Mutating a nanobody against a PadR family regulator

The starting design is a nanobody modelled against a PadR family transcriptional regulator from Virgisporangium, with all three of its CDR loops touching the target.

Target sequence: MQCVDATQLLKGVLDLAVLAALRHDDGYGYDILRRLRTAGLEDVGDASVYGTLRRLFQAGYLTTYVVPSDEGPHRKYYALNAAGRVHLDRSSKVWRGFVSTMDQLLDERGITA

Starting nanobody: QVQLVESGGGLVQAGGSLRLSCAASGFLDDDYAIGWYRQAPGKEREFVAAIFWDGSNPYYADSVKGRFTISRDNAKNTVYLQMNSLKPEDTAVYYCAVGLGAVSDRESDYLYWGQGTQVTVSS

The two are predicted to dock like this:
Amino acid sequence: MQCVDATQLLKGVLDLAVLAALRHDDGYGYDILRRLRTAGLEDVGDASVYGTLRRLFQAGYLTTYVVPSDEGPHRKYYALNAAGRVHLDRSSKVWRGFVSTMDQLLDERGITA
Amino acid sequence: QVQLVESGGGLVQAGGSLRLSCAASGFLDDDYAIGWYRQAPGKEREFVAAIFWDGSNPYYADSVKGRFTISRDNAKNTVYLQMNSLKPEDTAVYYCAVGLGAVSDRESDYLYWGQGTQVTVSS
């Protein structure tokens, strides 16, 4: 018997996951990857996160900025803009509806006593 | 799929020079960063230098600033570490690493690491 790989389930919703990871704090690419993995998406890869960030940026949902320091590291941060927050809110509602439908379909009703 | 291939290590006398190479065999987007780290026996791995894949924002540890230069060769998909004025304290295994979104001095920001190449500086 083969374990279910959560990565296959995620392929349909990675945009929403990345938007959600940026909801409260801006982040650079690895930071966002770490947030997703810490939240339980342990198999998500760097290429998928980068491709999603690029797609969301090109779609107008994100802004970017670099945080230089005099002799510190340089990080390219992503942040939700106003359109991105609206998209997150609307996509979250669609997701919750989808979850409700799937829960109904997976309910066996025949749970024996 | 990207592979990193390190080369250029060896034995050199103090005051000499070496150039290390970190070659990518696949495609990296410009937001990836390449870092060099080193580890002497019994010591923790320490940051040396890093640069974005597009050649921007080179950044150096204080201990090597002015002696080492990190650069990128567009034609060969390679990042170099030119090491001049080498000291015995520079003796270590040097590692190339790739990270996403940052030129960083934190080891934990790097996803994949090379096998390492030995640099030995004799007095």

Residues are numbered sequentially along each chain, not by an antibody scheme. Every complex here is a computed model, and every binding outcome is a prediction drawn from such models rather than a measurement.

The binder's CDR3 lies along the target, with L100, G101 and V103 making backbone-to-backbone hydrogen bonds to target Y30, K76 and H74, respectively. CDR1 meets the helical target residues D46 and Y50 and the strand residues K76 and Y78, while CDR2 rests against the target loop from E71 to H74. Each mutant is made from and compared with the incumbent, the best design so far.

Problem 1. Binder D109 forms a hydrogen bond with target Y28 and a salt bridge with R75, and binder L111 rests against target Y30 and D46. Hypothetically, would D109I with L111V make binding worse or better?

Solution. Far worse, by prediction, with no reliable placement on the target. Isoleucine cannot make either polar contact and valine has less reach than leucine, so either mutation could be responsible. The starting design remains the incumbent.

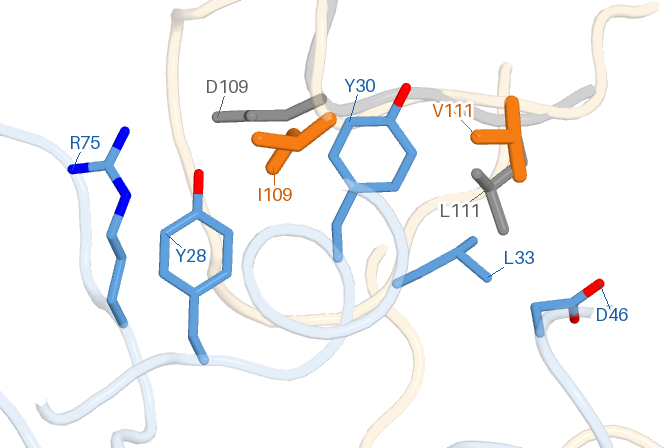
D109I and L111V are overlaid on the incumbent's pose near target Y28, Y30, D46 and R75, with old side chains gray, new ones orange and target residues blue. These views use one predicted model apiece and draw its polar contacts as dashes; only those that persist from model to model count as bonds in the text.

Problem 2. Binder D29 lies against target Y50, and binder Y112 both touches and hydrogen-bonds to target D46. What is the effect of D29S with Y112W on binding?

Solution. Strongly negative in the model, which finds no convincing complex, so the pair is dropped. Tryptophan is bulkier than tyrosine and lacks its hydroxyl, which may cost the bond to D46, although the shorter serine could also contribute.

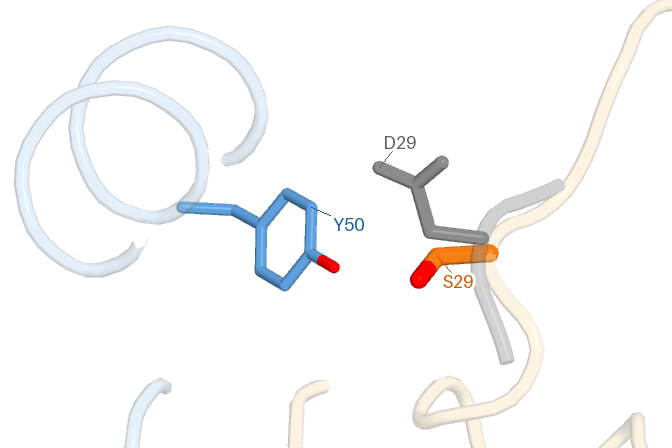
D29S is overlaid on the incumbent's pose beside target Y50.

Problem 3. Binder F52, in CDR2, only grazes target H74. Does F52T disrupt association with the target?

Solution. Yes, predicted association is severely disrupted, and F52 stays. The mutant has no dependable pose, which so light a contact does not explain. Perhaps the aromatic ring supports the neighbouring binder loops in a way that a small threonine cannot.

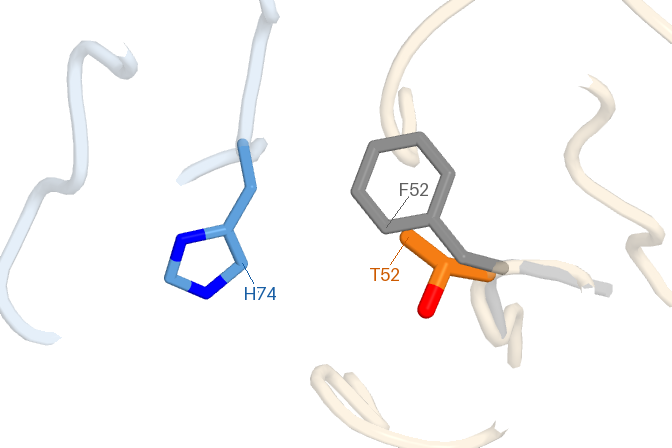
F52T is overlaid on the incumbent's pose beside target H74.

Problem 4. Binder Y59 covers target E71, G72 and P73, and binder G101 pairs its backbone with that of target K76. Would Y59Q with G101Q make binding worse or better?

Solution. Much worse, as computed, with no settled arrangement, and neither is kept. One glutamine removes a flat ring from the target loop, and the other adds bulk where the backbones approach closely. Their effects cannot be separated here.

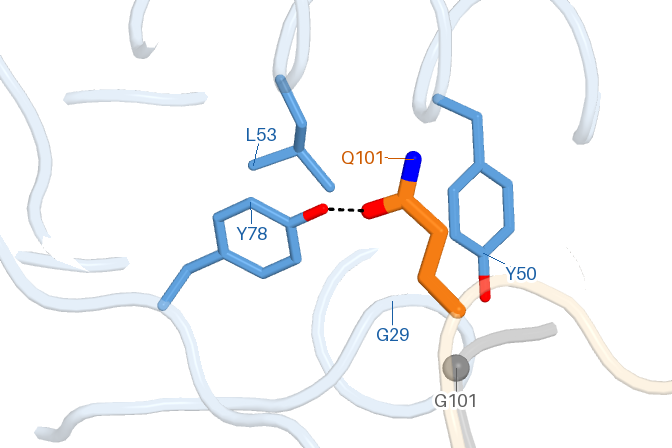
G101Q is shown with target G29, Y50, L53 and Y78.

Problem 5. The ring of binder Y59 lies across the target loop at E71, G72 and P73. What is the effect of Y59M alone?

Solution. Strongly negative, by prediction, leaving the binder's position uncertain and the incumbent unchanged. Hydrophobic character alone seems insufficient. A flexible methionine probably cannot replace the broad aromatic face that suits glycine and proline.

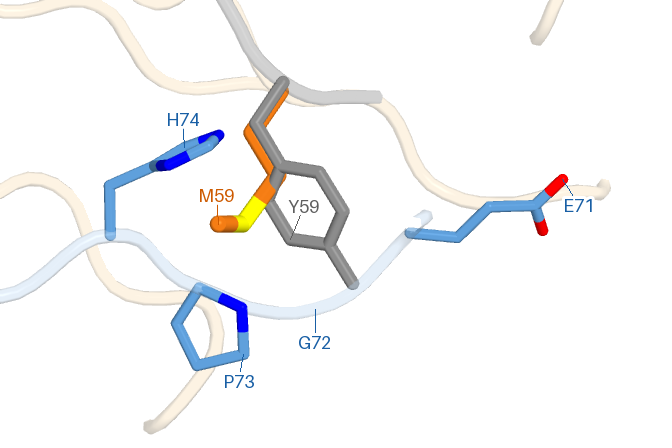
Y59M is overlaid on the incumbent's pose along target E71 to H74.

Problem 6. Binder L111, in CDR3, sits against target Y30 and D46. Does L111K disrupt association?

Solution. Yes, modelled association is badly disrupted, no trustworthy pose emerges, and leucine stays. Lysine might seem a partner for acidic D46, but the site probably prefers a nonpolar group against Y30, where partly burying a charge would be costly.

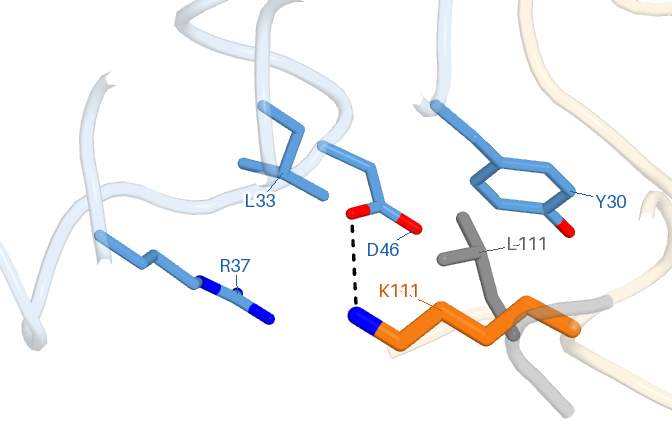
L111K is shown with target Y30, L33, R37 and D46.

Problem 7. Binder Y32, in CDR1, hydrogen-bonds to target D46. Hypothetically, would Y32G make binding worse or better?

Solution. Far worse in the prediction, which cannot place the mutant with confidence, so Y32 is retained. Glycine removes the whole side chain, presumably losing the bond to D46, and it may also loosen the loop.

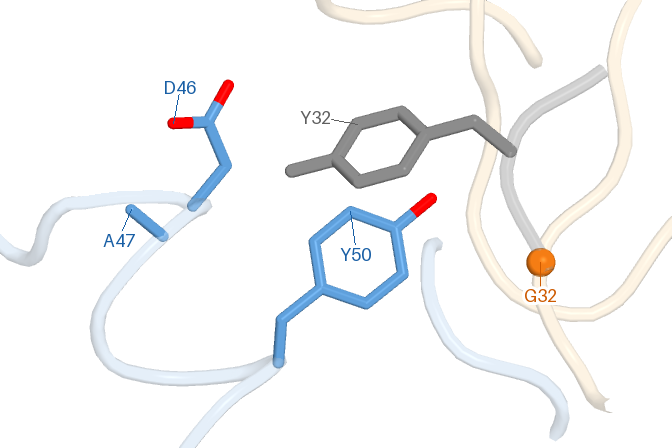
Y32G is shown with target D46, A47 and Y50.

Problem 8. Binder A102 nestles against target Y28 and R75, the same residues that binder D109 engages through polar contacts. What is the effect of A102H with D109F?

Solution. The computed effect is strongly negative, with no clear docking, and both are discarded. Two new rings may crowd this patch, and phenylalanine also gives up the charge that complements R75.

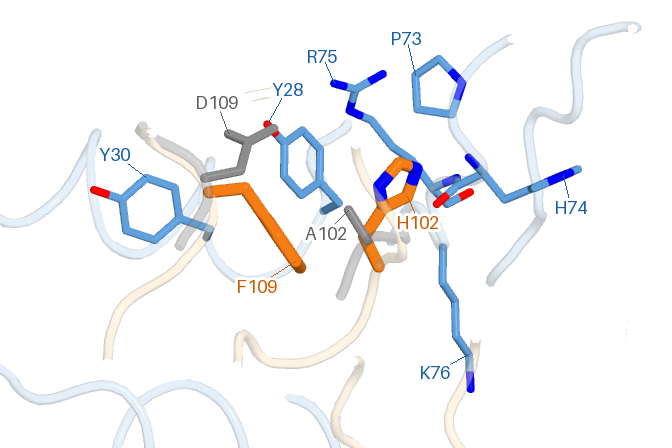
A102H and D109F are overlaid on the incumbent's pose near target Y28, Y30 and R75.

Problem 9. Binder A102 offers only a methyl side chain to target Y28 and R75. Does A102I disrupt association?

Solution. Yes, association is predicted to suffer greatly, and no reliable complex forms. Alanine stays. Since isoleucine is also nonpolar, size and shape are the likely trouble: its branched chain may push CDR3 away from the backbone bonds on either side.

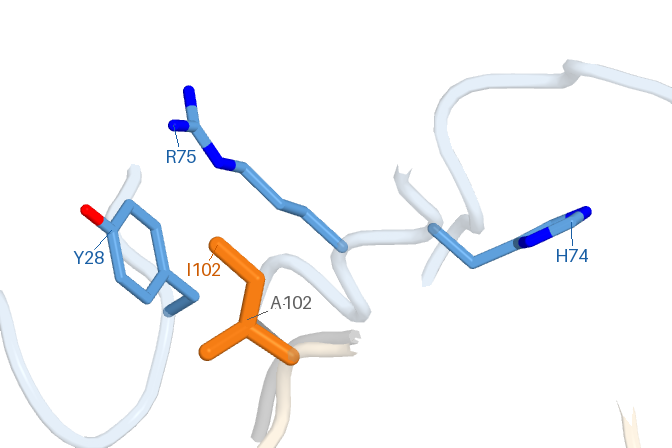
A102I is shown with target Y28, H74 and R75.

Problem 10. Binder G101 bonds to the backbone of target K76, and binder R106 lies near target R75, another positive charge. Would G101R with R106E make binding worse or better?

Solution. Much worse in the model, with no credible pose, so the starting design stands. Glutamate should in principle relieve the repulsion, but a long arginine at 101 may obstruct the backbone pairing. The effect of R106E alone remains unknown.

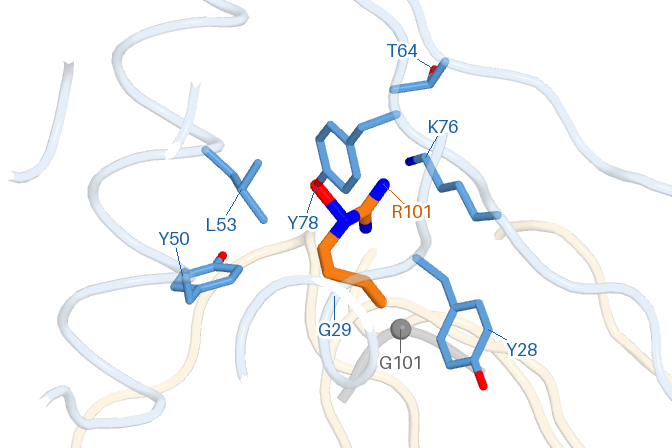
G101R is shown with target Y28, G29, Y50, K76 and Y78.

Problem 11. Binder L100 contacts target G29, D46 and Y50 and bonds to the backbone of Y30, while binder S104 only brushes target P73 and R75. What is the effect of L100M with S104A?

Solution. Positive, by prediction, and this mutant becomes the incumbent. M100 keeps the earlier contacts and adds packing against target Y30, L33 and V49, while A104 remains peripheral. Binder D31 and G101 also gain hydrogen bonds from their backbones to target Y50. The unbranched methionine probably reaches further among the helical residues, although this pair alone cannot assign the credit.

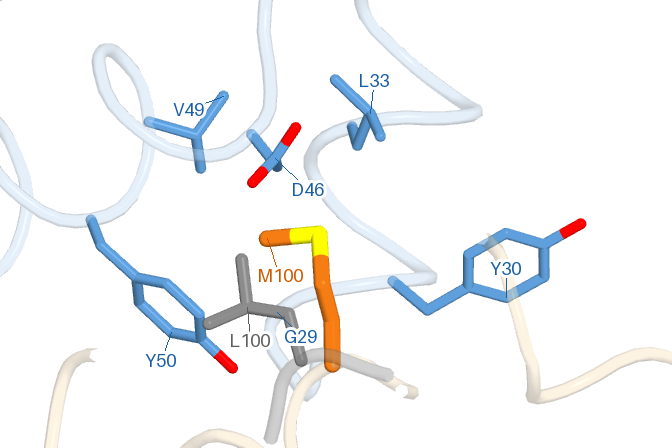
L100M is shown with target G29, Y30, L33, D46, V49 and Y50.

Problem 12. The backbone of binder G101 now bonds to target Y50 and K76, and binder L111 still meets target Y30 and D46. Does G101K with L111Q disrupt association?

Solution. Yes, computed association is severely disrupted and the pose is unresolved, so neither is carried forward. Lysine may crowd the backbone contacts, and polar glutamine may suit Y30 less well than leucine does.

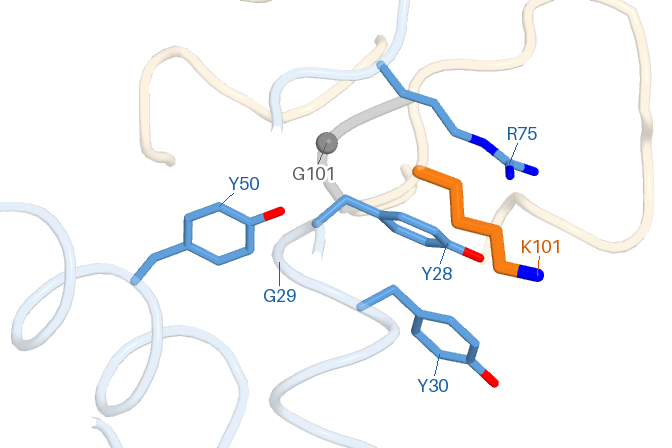
G101K is shown with target Y28, G29, Y30, Y50 and R75.

Problem 13. In the incumbent, binder F52 presses against target H74 and K76, and binder D54 forms a salt bridge with that lysine. Hypothetically, would F52Y with D54G make binding worse or better?

Solution. Far worse, as modelled, without a dependable placement, and the incumbent holds. Glycine removes a negative partner for K76, and the added hydroxyl at 52 may lack room. Either could account for the loss.

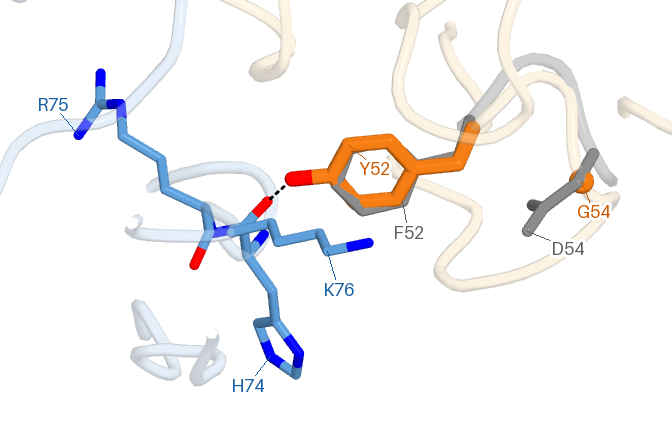
F52Y and D54G are shown with target H74, R75 and K76.

Problem 14. Binder N57, in CDR2, leans on target H74. What is the effect of N57L?

Solution. Positive, in the prediction, and N57L joins L100M and S104A in the incumbent. Leucine keeps the contact with H74 and also reaches target V66 on a strand. It is close to asparagine in size but nonpolar, so the gain probably comes from a better match to the valine.

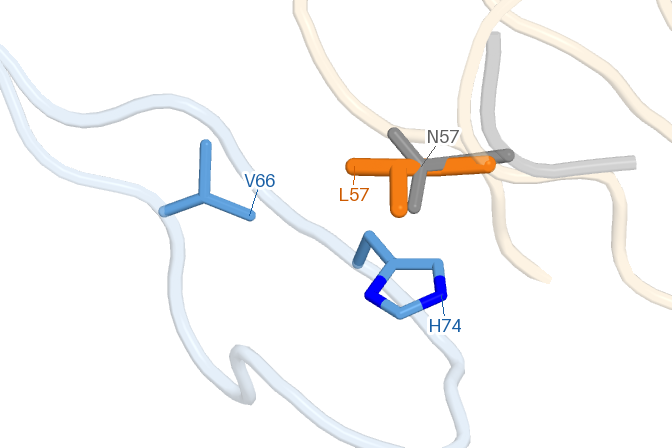
N57L is shown with target V66 and H74.

Problem 15. Binder D31 touches target Y50 and K76, forms a salt bridge with K76, and hydrogen-bonds to Y78 and, through its backbone, to Y50. Binder G101 also bonds to Y50 and K76. Does D31E with G101Q disrupt association?

Solution. Yes, the model predicts heavy disruption and offers no firm pose, so both are rejected. Glutamate keeps the charge, but its extra length may misalign the polar contacts. Glutamine at 101, shared with an earlier losing mutant, is just as plausible a cause.

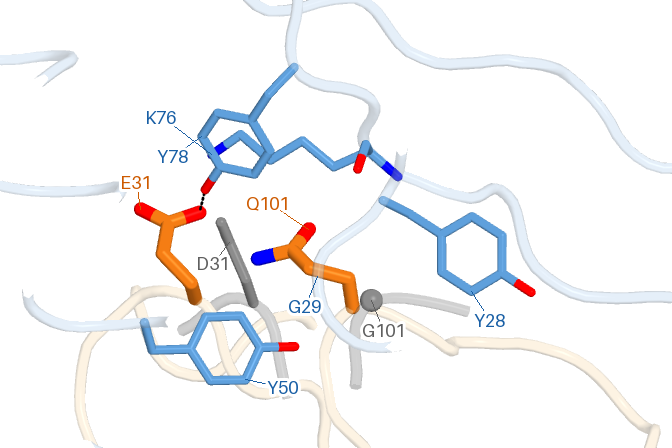
D31E and G101Q are shown with target Y28, G29, Y50, K76 and Y78.

Problem 16. Binder D31 engages target Y50, K76 and Y78, and binder F52 lies against target H74 and K76. Would D31Y with F52Y make binding worse or better?

Solution. Much worse, by prediction, with no convincing fit, and the incumbent is unchanged. Tyrosine at 31 trades a salt bridge for bulk, which probably hurts. F52Y appears in another losing pair as well, but neither pair isolates it.

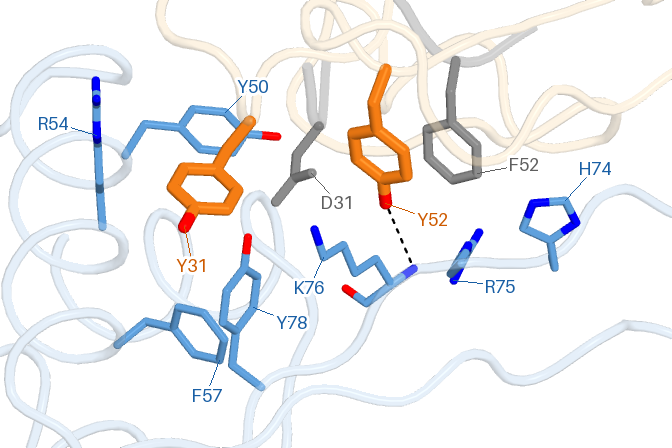
D31Y and F52Y are shown with target Y50, R54, H74, K76 and Y78.

Problem 17. Binder A104 makes only glancing contact with target P73 and R75. What is the effect of A104S, which restores the original serine?

Solution. Neutral, as computed: the mutant fares about the same, and the incumbent keeps A104. Serine touches the same residues just as lightly, and a hydrogen bond from binder R106 to target Y28 disappears at little apparent cost. This suggests that L100M supplies the gain in Problem 11.

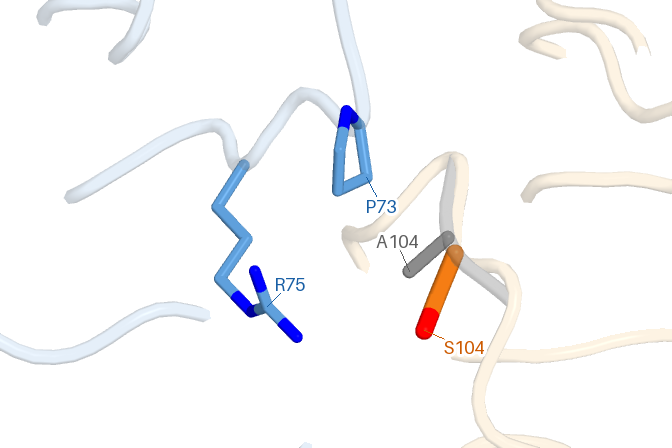
A104S is shown with target P73 and R75.

Problem 18. Binder V103 rests against target H74 and pairs with its backbone. Binder R106 hydrogen-bonds to target Y28 but sits near the like charge of R75. Does V103T with R106S disrupt association?

Solution. No, predicted association is promoted, and both mutations enter the incumbent. T103 keeps the backbone pairing and adds a side-chain hydrogen bond to the backbone of H74. S106 has no consistent target contact, and the salt bridge from binder K65 to target E71, seen in the starting design, returns. The new hydroxyl, relief of charge repulsion, or both may explain the gain.

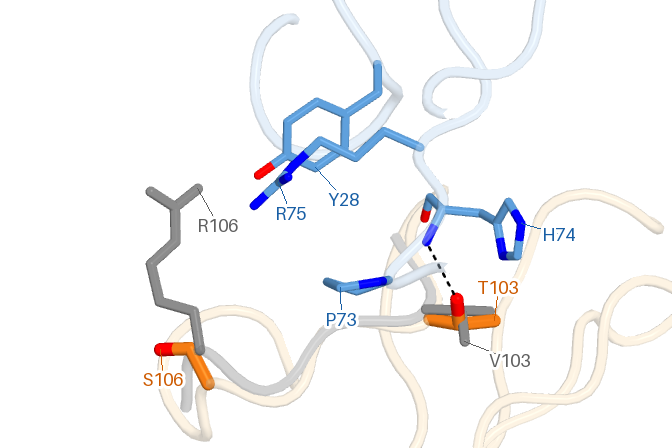
V103T and R106S are shown with target Y28, P73, H74 and R75.

Problem 19. Binder D29 touches target Y50 and now forms a salt bridge with R54, while binder G101 keeps its backbone bonds to target Y50 and K76. Hypothetically, would D29I with G101K make binding worse or better?

Solution. Far worse in the model, with no reliable pose, so neither is adopted. Isoleucine cannot pair with R54, and lysine may again crowd the space that glycine leaves open. Their shares of the loss are unknown.

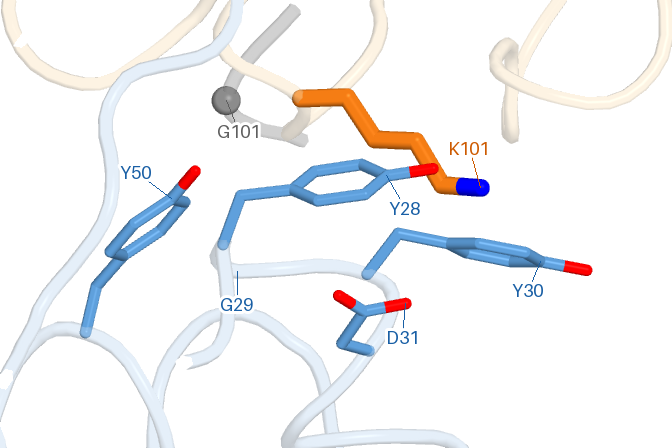
G101K is overlaid on the incumbent's pose near target Y28, G29, Y30 and Y50.

The best design overall is the mutant from Problem 18, carrying N57L, L100M, V103T, S104A and R106S. It is predicted to bind far better than the starting design, and its interface is modelled with confidence.

Final nanobody: QVQLVESGGGLVQAGGSLRLSCAASGFLDDDYAIGWYRQAPGKEREFVAAIFWDGSLPYYADSVKGRFTISRDNAKNTVYLQMNSLKPEDTAVYYCAVGMGATADSESDYLYWGQGTQVTVSS

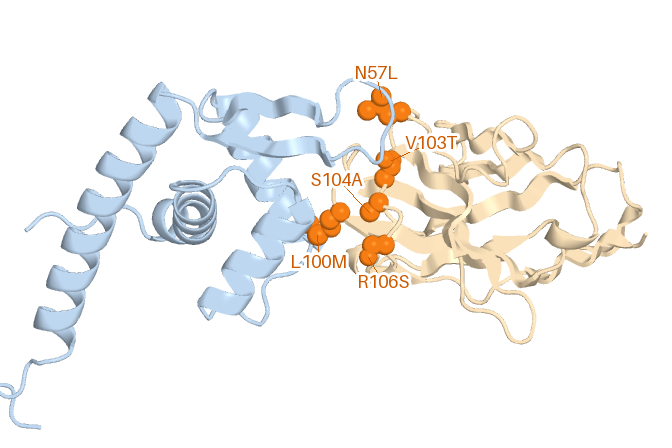
The final complex is shown with the target pale blue, the binder pale orange and the side chains that differ from the start as orange spheres.

The predictions favor a CDR3 that lies close enough to pair with the target's backbone at Y30, H74 and K76. On the binder, that means a flexible, nonpolar methionine at 100, glycine at 101 and a small alanine at 102. Threonine at 103 and serine at 106 are favored as a pair, and position 104 accepts alanine or serine.

Around this core, the models favor binder leucines at 57, against target V66 and H74, and at 111, against target Y30. They favor the binder's aromatic Y32, F52 and Y59, and retain Y112 as another partner for target D46. Acidic binder residues complete the modelled interface: D31 and D54 meet target K76, D29 meets target R54, and D109 bonds to target Y28, though none is tested alone.

The predictions argue against adding bulk at binder position 102, placing a positive charge at 111, or removing the rings at 32, 52 and 59. Long side chains at 101 are also best avoided, since every mutant carrying one is predicted to bind far worse, although each has a second mutation that may share the blame.